# A nanobody against a HAMP domain-containing histidine kinase

The nanobody covered a patch of strands and adjoining loops, mixing nonpolar and charged side chains, on a HAMP domain-containing histidine kinase from a Chitinophagaceae bacterium. All structures and binding effects described here were computed, not measured.

Target: MKNMIAEQQTTSRLFQLVEQLVRSSQPSLTKSHSCVVNDIPEDLLVHTDQEMLSTVISGMLGIAITNAKDSCIRISATMNSNMVNLDLRDYNRFNSYSSASGLRHMQTLVSRIGGTLALVSRRQGEKTIALSFPCRQDAA

Starting nanobody: QVQLQESGGGLVQAGGSLRLSCAASGSDISRGVVGWYRQAPGKQREFVAISHRDQEFPAGSVKGRFTISRDNAKNTVYLQMNSLEPEDTAVYYCNVFANGQEYWGQGTQVTVSA

A model of the two together, with the target as the first chain:
């Protein structure tokens, strides 16, 4: 039984959060003969609902791994102003994330952190699963 | 802008070895994600091995046979290819992702005969 009091957002290192999720995905990565390279800056801090962010990133990994075969998935992130941009890209370059229904299912979760999720073409014929979300920092 | 030049390809008998080199110019690649891809005729380009933060990420089909390494002083990435099989025949491409940009070499042919 949950009693809902306003949840506290926390500050965390995005690299470490993603690294834990990648470790949890090892069985699925093994089945698809694939790997993940976590290229997130180790000092990138995010202030957000960590449980919801973890759920979103887990879902993105699930979609990426399900569509991967004999490949390596690169995870990268940048911070611009108050927005974090996190990308999952298959190094195969010709990988196609074809499951629009998988992305649609994730949209509800992404909206809970104020973000957007899309398939984005970085180069002709290449697609990336791209997450953008606001990062509230009360730094003075 | 990074420019990549592969070398070291050629014809080799099954069971043999080759060492591919990828020399980078125009920017330091020591902090980048570097790797090797290959493309056989009529097939899609596929991942072979990636190196990031002194870790190797080999594809399952080459694990234990191929080793990626880099020499940062020479700004060069290597692929040591052992126990070669005819199925390894392909054009091998060097790939670097650094400073938010992706670069590809022109490729070097590797042919493995039975």
């Amino acid at each position: 039984m949950k009693n809902m009091i306003a949840e506290q957002q926390t500050t965390s290192r995005l690299f470490q959060l993603v690294e834990q999720l990648v470790r949890s995905s090892q069985p699925s990565l093994t089945k698809s003969h694939s790997c993940v390279v976590n290229d997130i800056p180790e000092d990138l801090l995010v202030h957000t609902d960590q449980e919801m962010l973890s759920t979103v990133i887990s879902g993105m990994l699930g979609i990426a791994i399900t569509n991967a075969k004999d490949s390596c998935i690169r995870i990268s992130a940048t911070m611009n102003s108050n927005m974090v941009n996190l990308d999952l890209r298959d190094y195969n370059r010709f990988n196609s994330y074809s499951s629009a229904s998988g992305l649609r299912h994730m949209q509800t979760l992404v909206s809970r952190i104020g973000g957007t999720l899309a398939l984005v073409s970085r180069r002709q014929g290449e697609k990336t699963i791209a997450l953008s979300f606001p990062c509230r920092q009360d730094a003075a | 802008q990074v420019q990549l030049q592969e070398s070291g390809g050629g014809l080799v008998q099954a069971g043999g070895s080759l060492r591919l080199s990828c020399a980078a110019s125009g920017s330091d690649i020591s902090r980048g994600v570097v790797g090797w891809y290959r493309q056989a005729p009529g097939k899609q380009r596929e991942f072979v091995a990636i190196s990031h933060r002194d870790q190797e990420f080999p594809a399952g089909s080459v694990k234990g046979r191929f080793t990626i390494s880099r020499d940062n002083a020479k700004n060069t990435v290597y692929l040591q290819m052992n126990s070669l099989e005819p199925e390894d025949t392909a054009v091998y491409y060097c790939n670097v992702f650094a400073n938010g940009q992706e670069y590809w070499g022109q490729g070097t042919q590797v042919t493995v005969s039975a």

Numbering is sequential along each chain, and all mutations belong to the binder.

## 1. I50L/R53W

In CDR2, I50 lay against target C72 and Y91, while R53 hydrogen-bonded to the target's N38 backbone and formed a salt bridge with its E42. Modelling indicated impaired binding. No reliable pose emerged, and the effects of altered branching and lost charge could not be separated.

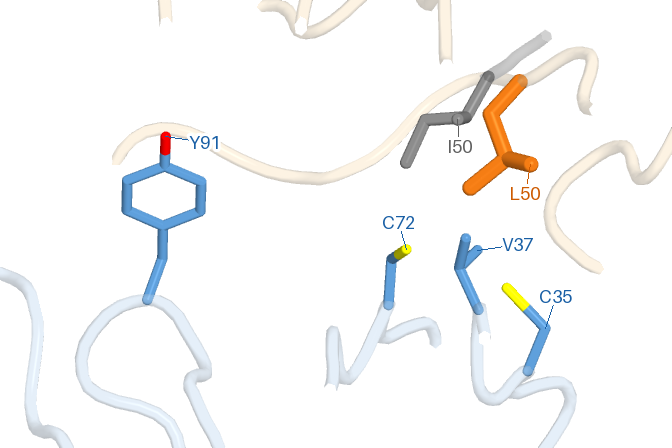
I50L near target V37, C72 and Y91, with the old side chain gray, the new one orange and target residues blue. Here and below, any dashes link polar atoms that lie close in one sampled model; the text counts only contacts that most of the models share.

## 2. R53K

This mutation changed the cationic partner of target N38 and E42. Predicted affinity was about the same. Lysine kept the E42 salt bridge without the backbone hydrogen bond, suggesting that charge mattered more. The starting design was retained.

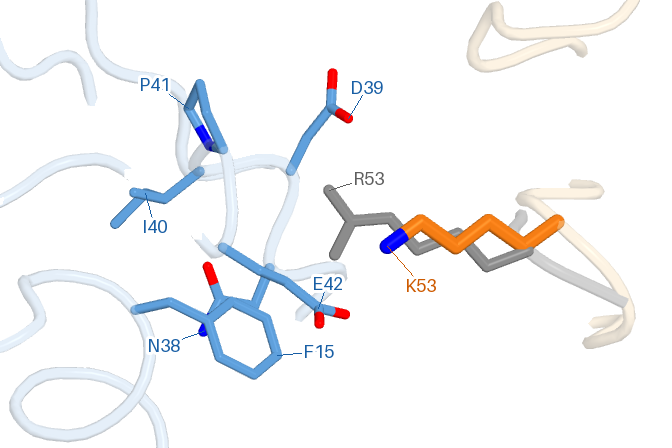
R53K near target N38, D39 and E42.

## 3. I50R/F57Y

I50 touched target C72 and Y91, and F57, also in CDR2, touched target C35 and V37. The pair was predicted to destabilize the complex. Added polarity beside largely nonpolar partners may have been costly, but the pose was too uncertain to tell.

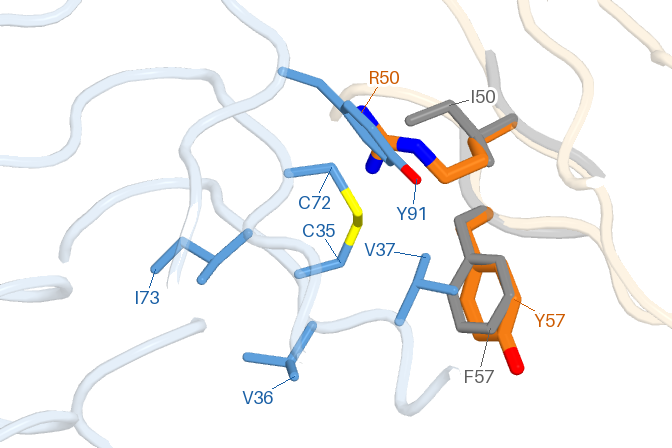
I50R/F57Y overlaid on the earlier pose, near target C35, V37, C72 and Y91.

## 4. I50S

Serine alone replaced the isoleucine facing target C72 and Y91. Computationally, the mutant bound less favorably than the starting design. It had no dependable pose, plausibly because a small polar side chain could not supply the same hydrophobic contact.

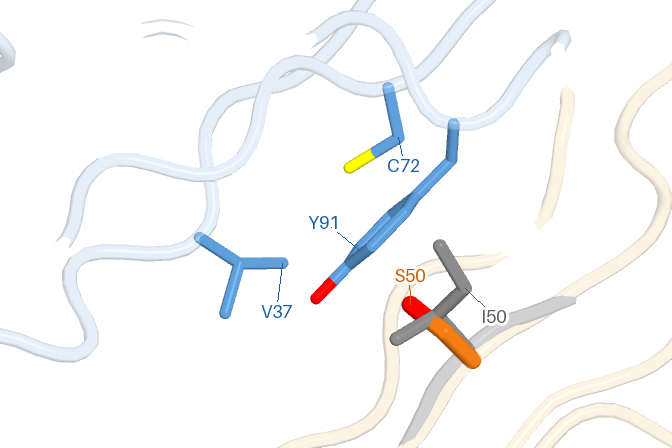
I50S overlaid on the earlier pose, near target V37, C72 and Y91.

## 5. F57Y/E102Q

F57 rested on target C35 and V37, while E102 in CDR3 paired with target R89 and lay near the like-charged E126. The changes decreased predicted affinity. Glutamine cannot form a salt bridge, but with the pose unresolved, neither mutation could be singled out.

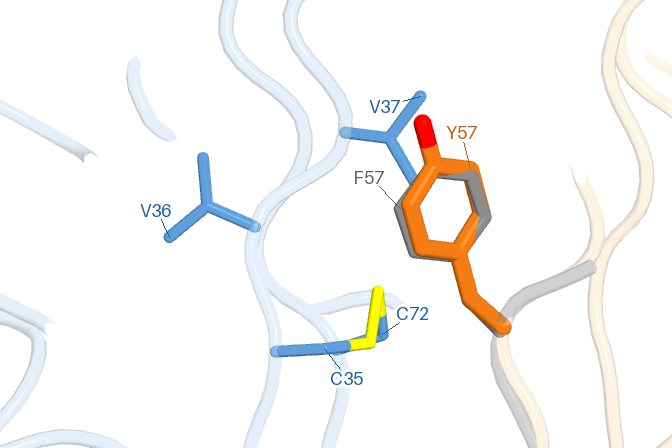
F57Y overlaid on the earlier pose, near target C35, V37 and C72.

## 6. F97W

F97 in CDR3 lay against target R74 and R89. Predicted binding stayed roughly level, and the mutation was not kept. Tryptophan touched the same arginines, while binder H52 lost its hydrogen bond to target D39. The larger ring apparently offered no net advantage.

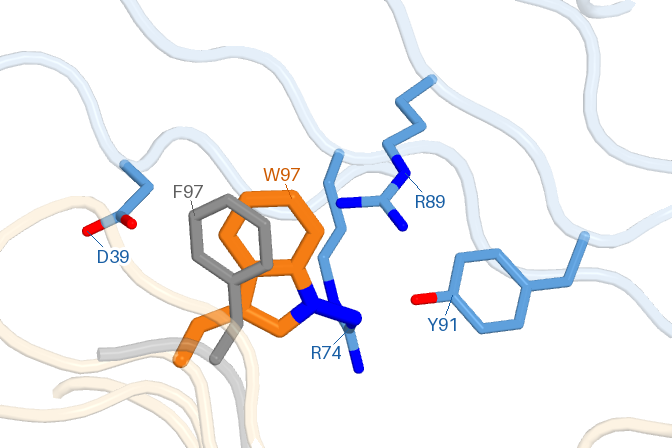
F97W near target R74, R89 and Y91.

## 7. P58V

P58 in CDR2 had no persistent contact with the target. Modelling indicated greatly improved binding, making this the best design so far. Valine made no lasting contact either, but binder R45 now reached target Y91 and Q124, and I50 reached target V37. Binder F57 left V37, and F97 left target R74. Removing proline's backbone constraint may have let the binder settle differently.

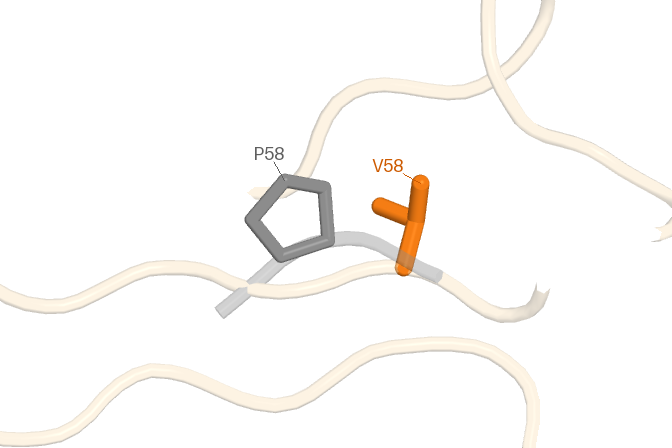
P58V, with no target residue close enough to draw.

## 8. N99G

N99 in CDR3 did not consistently touch the target. The mutant showed essentially no change in predicted affinity and was set aside. Glycine likewise stayed clear, and a new salt bridge between binder E46 and target R93 brought no evident benefit.

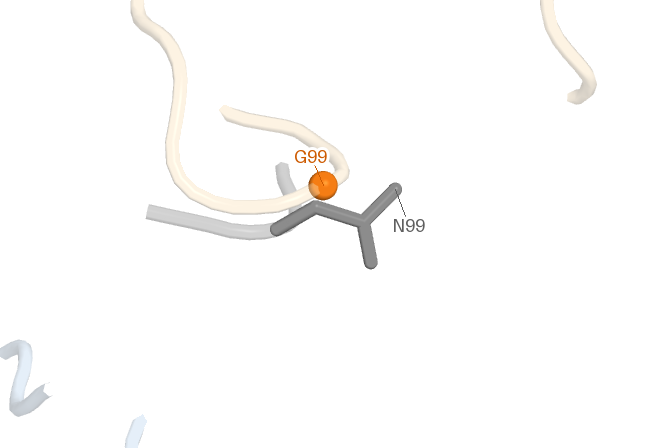
N99G, with no target residue close enough to draw.

## 9. I50T

I50 now contacted target V37, C72 and R74. Threonine was predicted to destabilize the complex. It reached only C72, and binder R45 lost touch with target Y91 and Q124. Threonine shares isoleucine's branching but probably lacked the nonpolar bulk to span this patch.

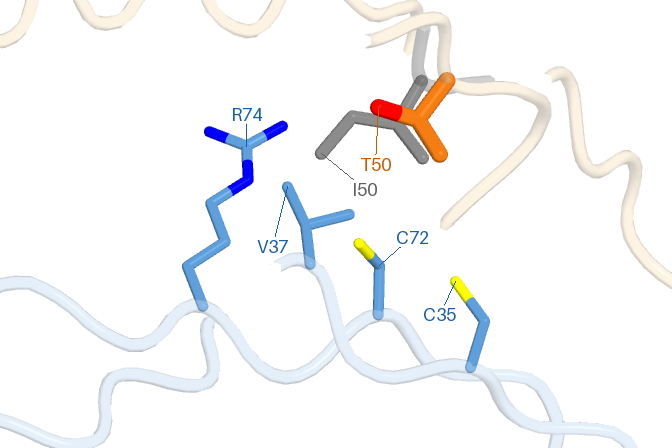
I50T near target V37, C72 and R74.

## 10. R53L/F57Y

R53 paired with target E42, and F57 lay along target H33, S34 and C35. Computationally, the mutant bound far less favorably than the best design so far. No credible pose was found. Losing the salt bridge was a plausible cause, although tyrosine at 57 had also appeared in other weakened mutants and was never tested alone.

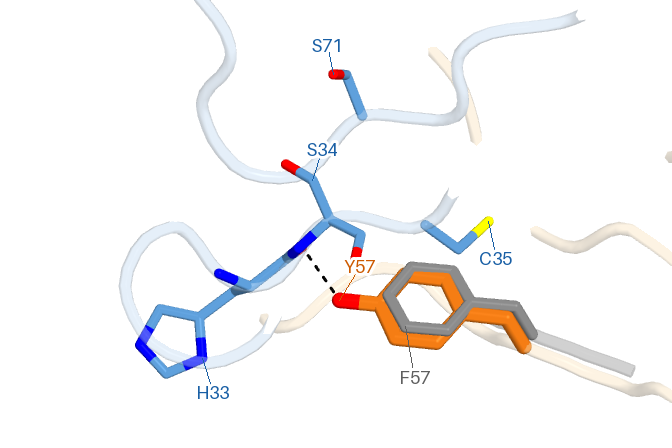
F57Y near target H33, S34 and C35.

## 11. F57S/G100R

F57 covered target H33, S34 and C35, whereas G100 in CDR3 had no stable contact. The pair increased predicted affinity and was carried forward alongside P58V. Serine touched only C35, and arginine reached target T78. Binder Y37 gained a hydrogen bond to target R74, and the backbones of binder R45 and target Q124 became hydrogen-bonded. The smaller residue, the longer one or both may have allowed a closer fit.

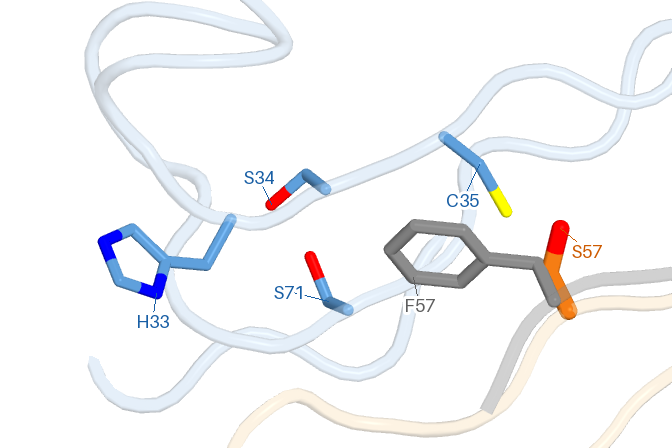
F57S near target H33, S34 and C35.

## 12. S57V

S57 touched target C35. With valine, predicted binding fell sharply. The C35 contact survived, but binder R45 lost its backbone bond to target Q124, and I50 lost target V37. Size alone was an unlikely explanation, since phenylalanine had been accommodated earlier. Branching next to the backbone may have disturbed CDR2.

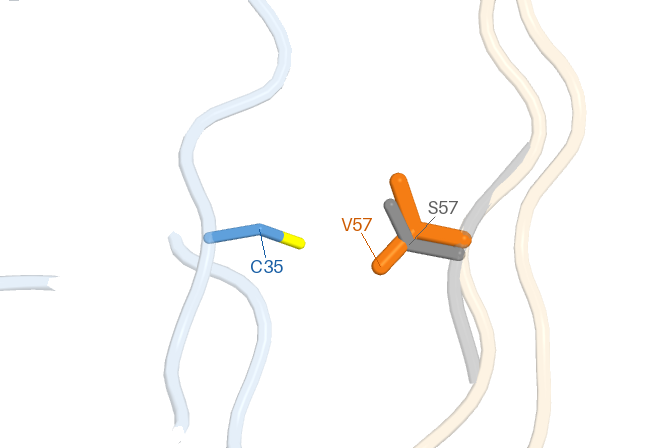
S57V beside target C35.

## 13. F97I

F97 now rested against target S76 and R89. Modelling indicated largely unaltered binding, so the mutation was not adopted. Isoleucine touched target R74 instead, and the backbone bond from binder R45 to target Q124 disappeared. An aromatic ring seemed dispensable here.

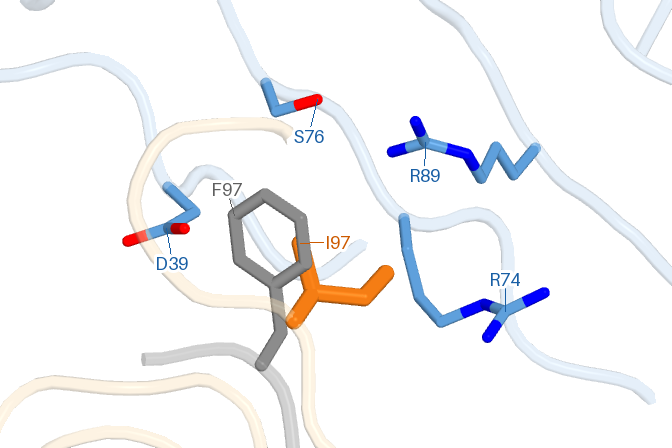
F97I near target R74, S76 and R89.

## 14. I50Y/R100T

I50 spanned target V37, C72 and R74, and R100 touched target T78. The mutant showed a large loss in predicted affinity and no trustworthy pose. Tyrosine may have crowded the patch, or threonine may have fallen short of T78.

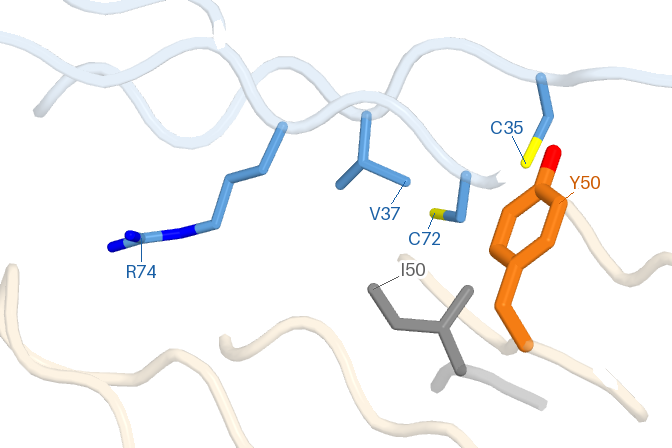
I50Y near target V37, C72 and R74.

## 15. F97W

Tryptophan again replaced F97, which in this background contacted target S76 and R89. It was predicted to destabilize the complex. The ring lay against target R74 and R89, while binder I50 lost R74 and H52 lost target D39 altogether. A mutation tolerated earlier now seemed to displace CDR2 at a cost.

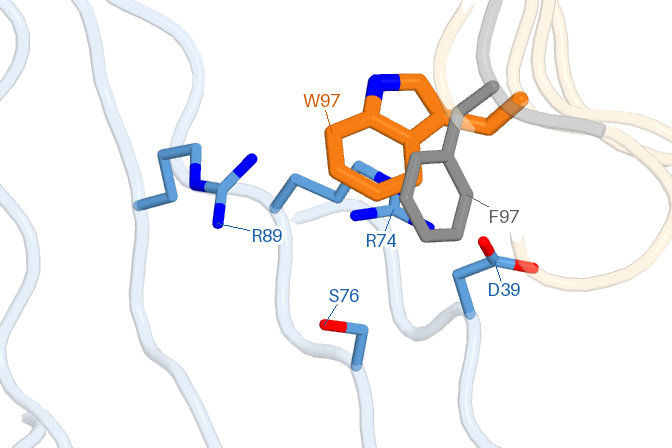
F97W near target D39, R74, S76 and R89.

## 16. I50L/R53Y

I50 met target V37, C72 and R74, while R53 lay against target E42 in a salt bridge. Computationally, the mutant bound much less favorably than the best design so far, and its pose was undetermined. Every mutant lacking the positive charge at 53 had fared poorly, though each carried a second mutation.

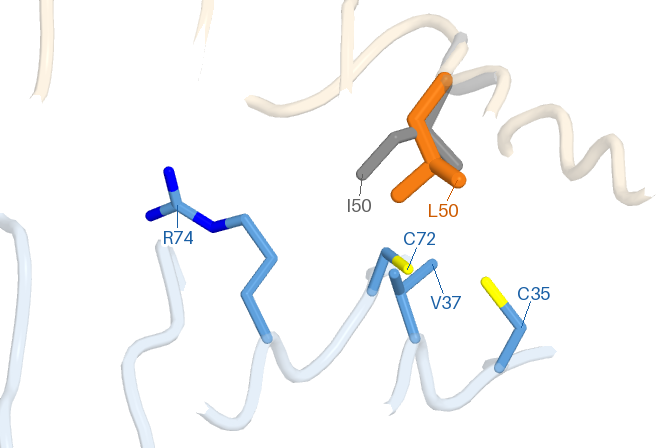
I50L overlaid on the earlier pose, near target V37, C72 and R74.

## 17. F97D

Aspartate replaced the ring lying against target S76 and R89. The change increased predicted affinity and was kept. The pose shifted, and D97 formed a salt bridge with target R74 and a hydrogen bond to target Y91, while binder E102 gave up its pairing with R74. Binder R45 exchanged its bond to target Q124 for one to the Y91 backbone, and binder Q44 reached target R93. A carboxylate probably complemented this arginine-rich area better than the hydrophobic side chains had.

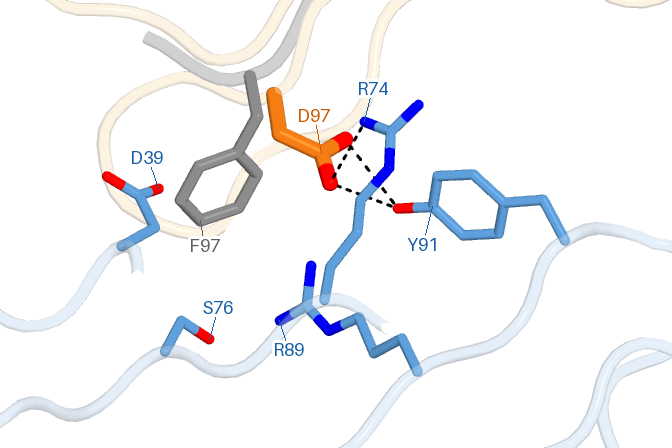
F97D near target R74, S76, R89 and Y91.

## What the predictions favor on this surface

The best design overall carried F57S/P58V/F97D/G100R. It had a confidently modelled interface and was predicted to bind far better than the starting nanobody.

Final nanobody: QVQLQESGGGLVQAGGSLRLSCAASGSDISRGVVGWYRQAPGKQREFVAISHRDQESVAGSVKGRFTISRDNAKNTVYLQMNSLEPEDTAVYYCNVDANRQEYWGQGTQVTVSA

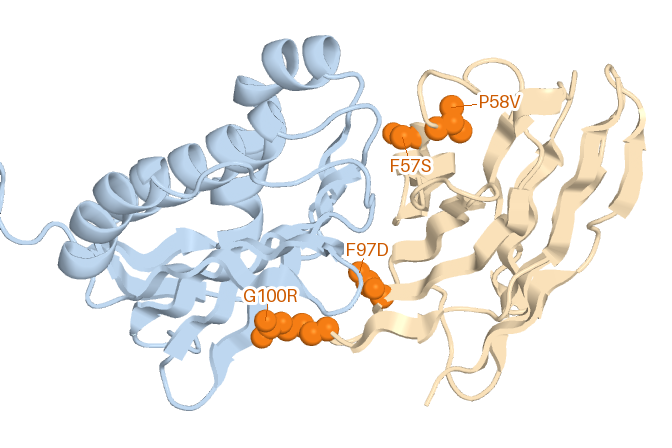
The final complex, with the target pale blue, the binder pale orange and mutated side chains as orange spheres.

The predictions favor a medium-sized hydrophobic residue at binder position 50, covering target V37, C72 and R74. Isoleucine outperformed serine and threonine there. Position 53 appears to need a positive charge for target E42, and position 97 benefits from aspartate facing target R74 and Y91. Valine is preferred over proline at 58, apparently for indirect reasons. Serine at 57 and arginine at 100 are favored as a pair, with R100 finally hydrogen-bonding to target T78 and pairing with target D87.

Other binder residues complete the modelled interface. Y37 and W104 meet target Y91, F47 covers target S71 and C72, and H52 hydrogen-bonds to target D39. R45 pairs with target E126, and E102 with target R122.

The predictions argue against small polar residues at 50, valine at 57 and, once the surrounding contacts have changed, tryptophan at 97. Leucine, arginine or tyrosine at 50, uncharged residues at 53 and tyrosine at 57 also warrant caution, although they were seen only in double mutants.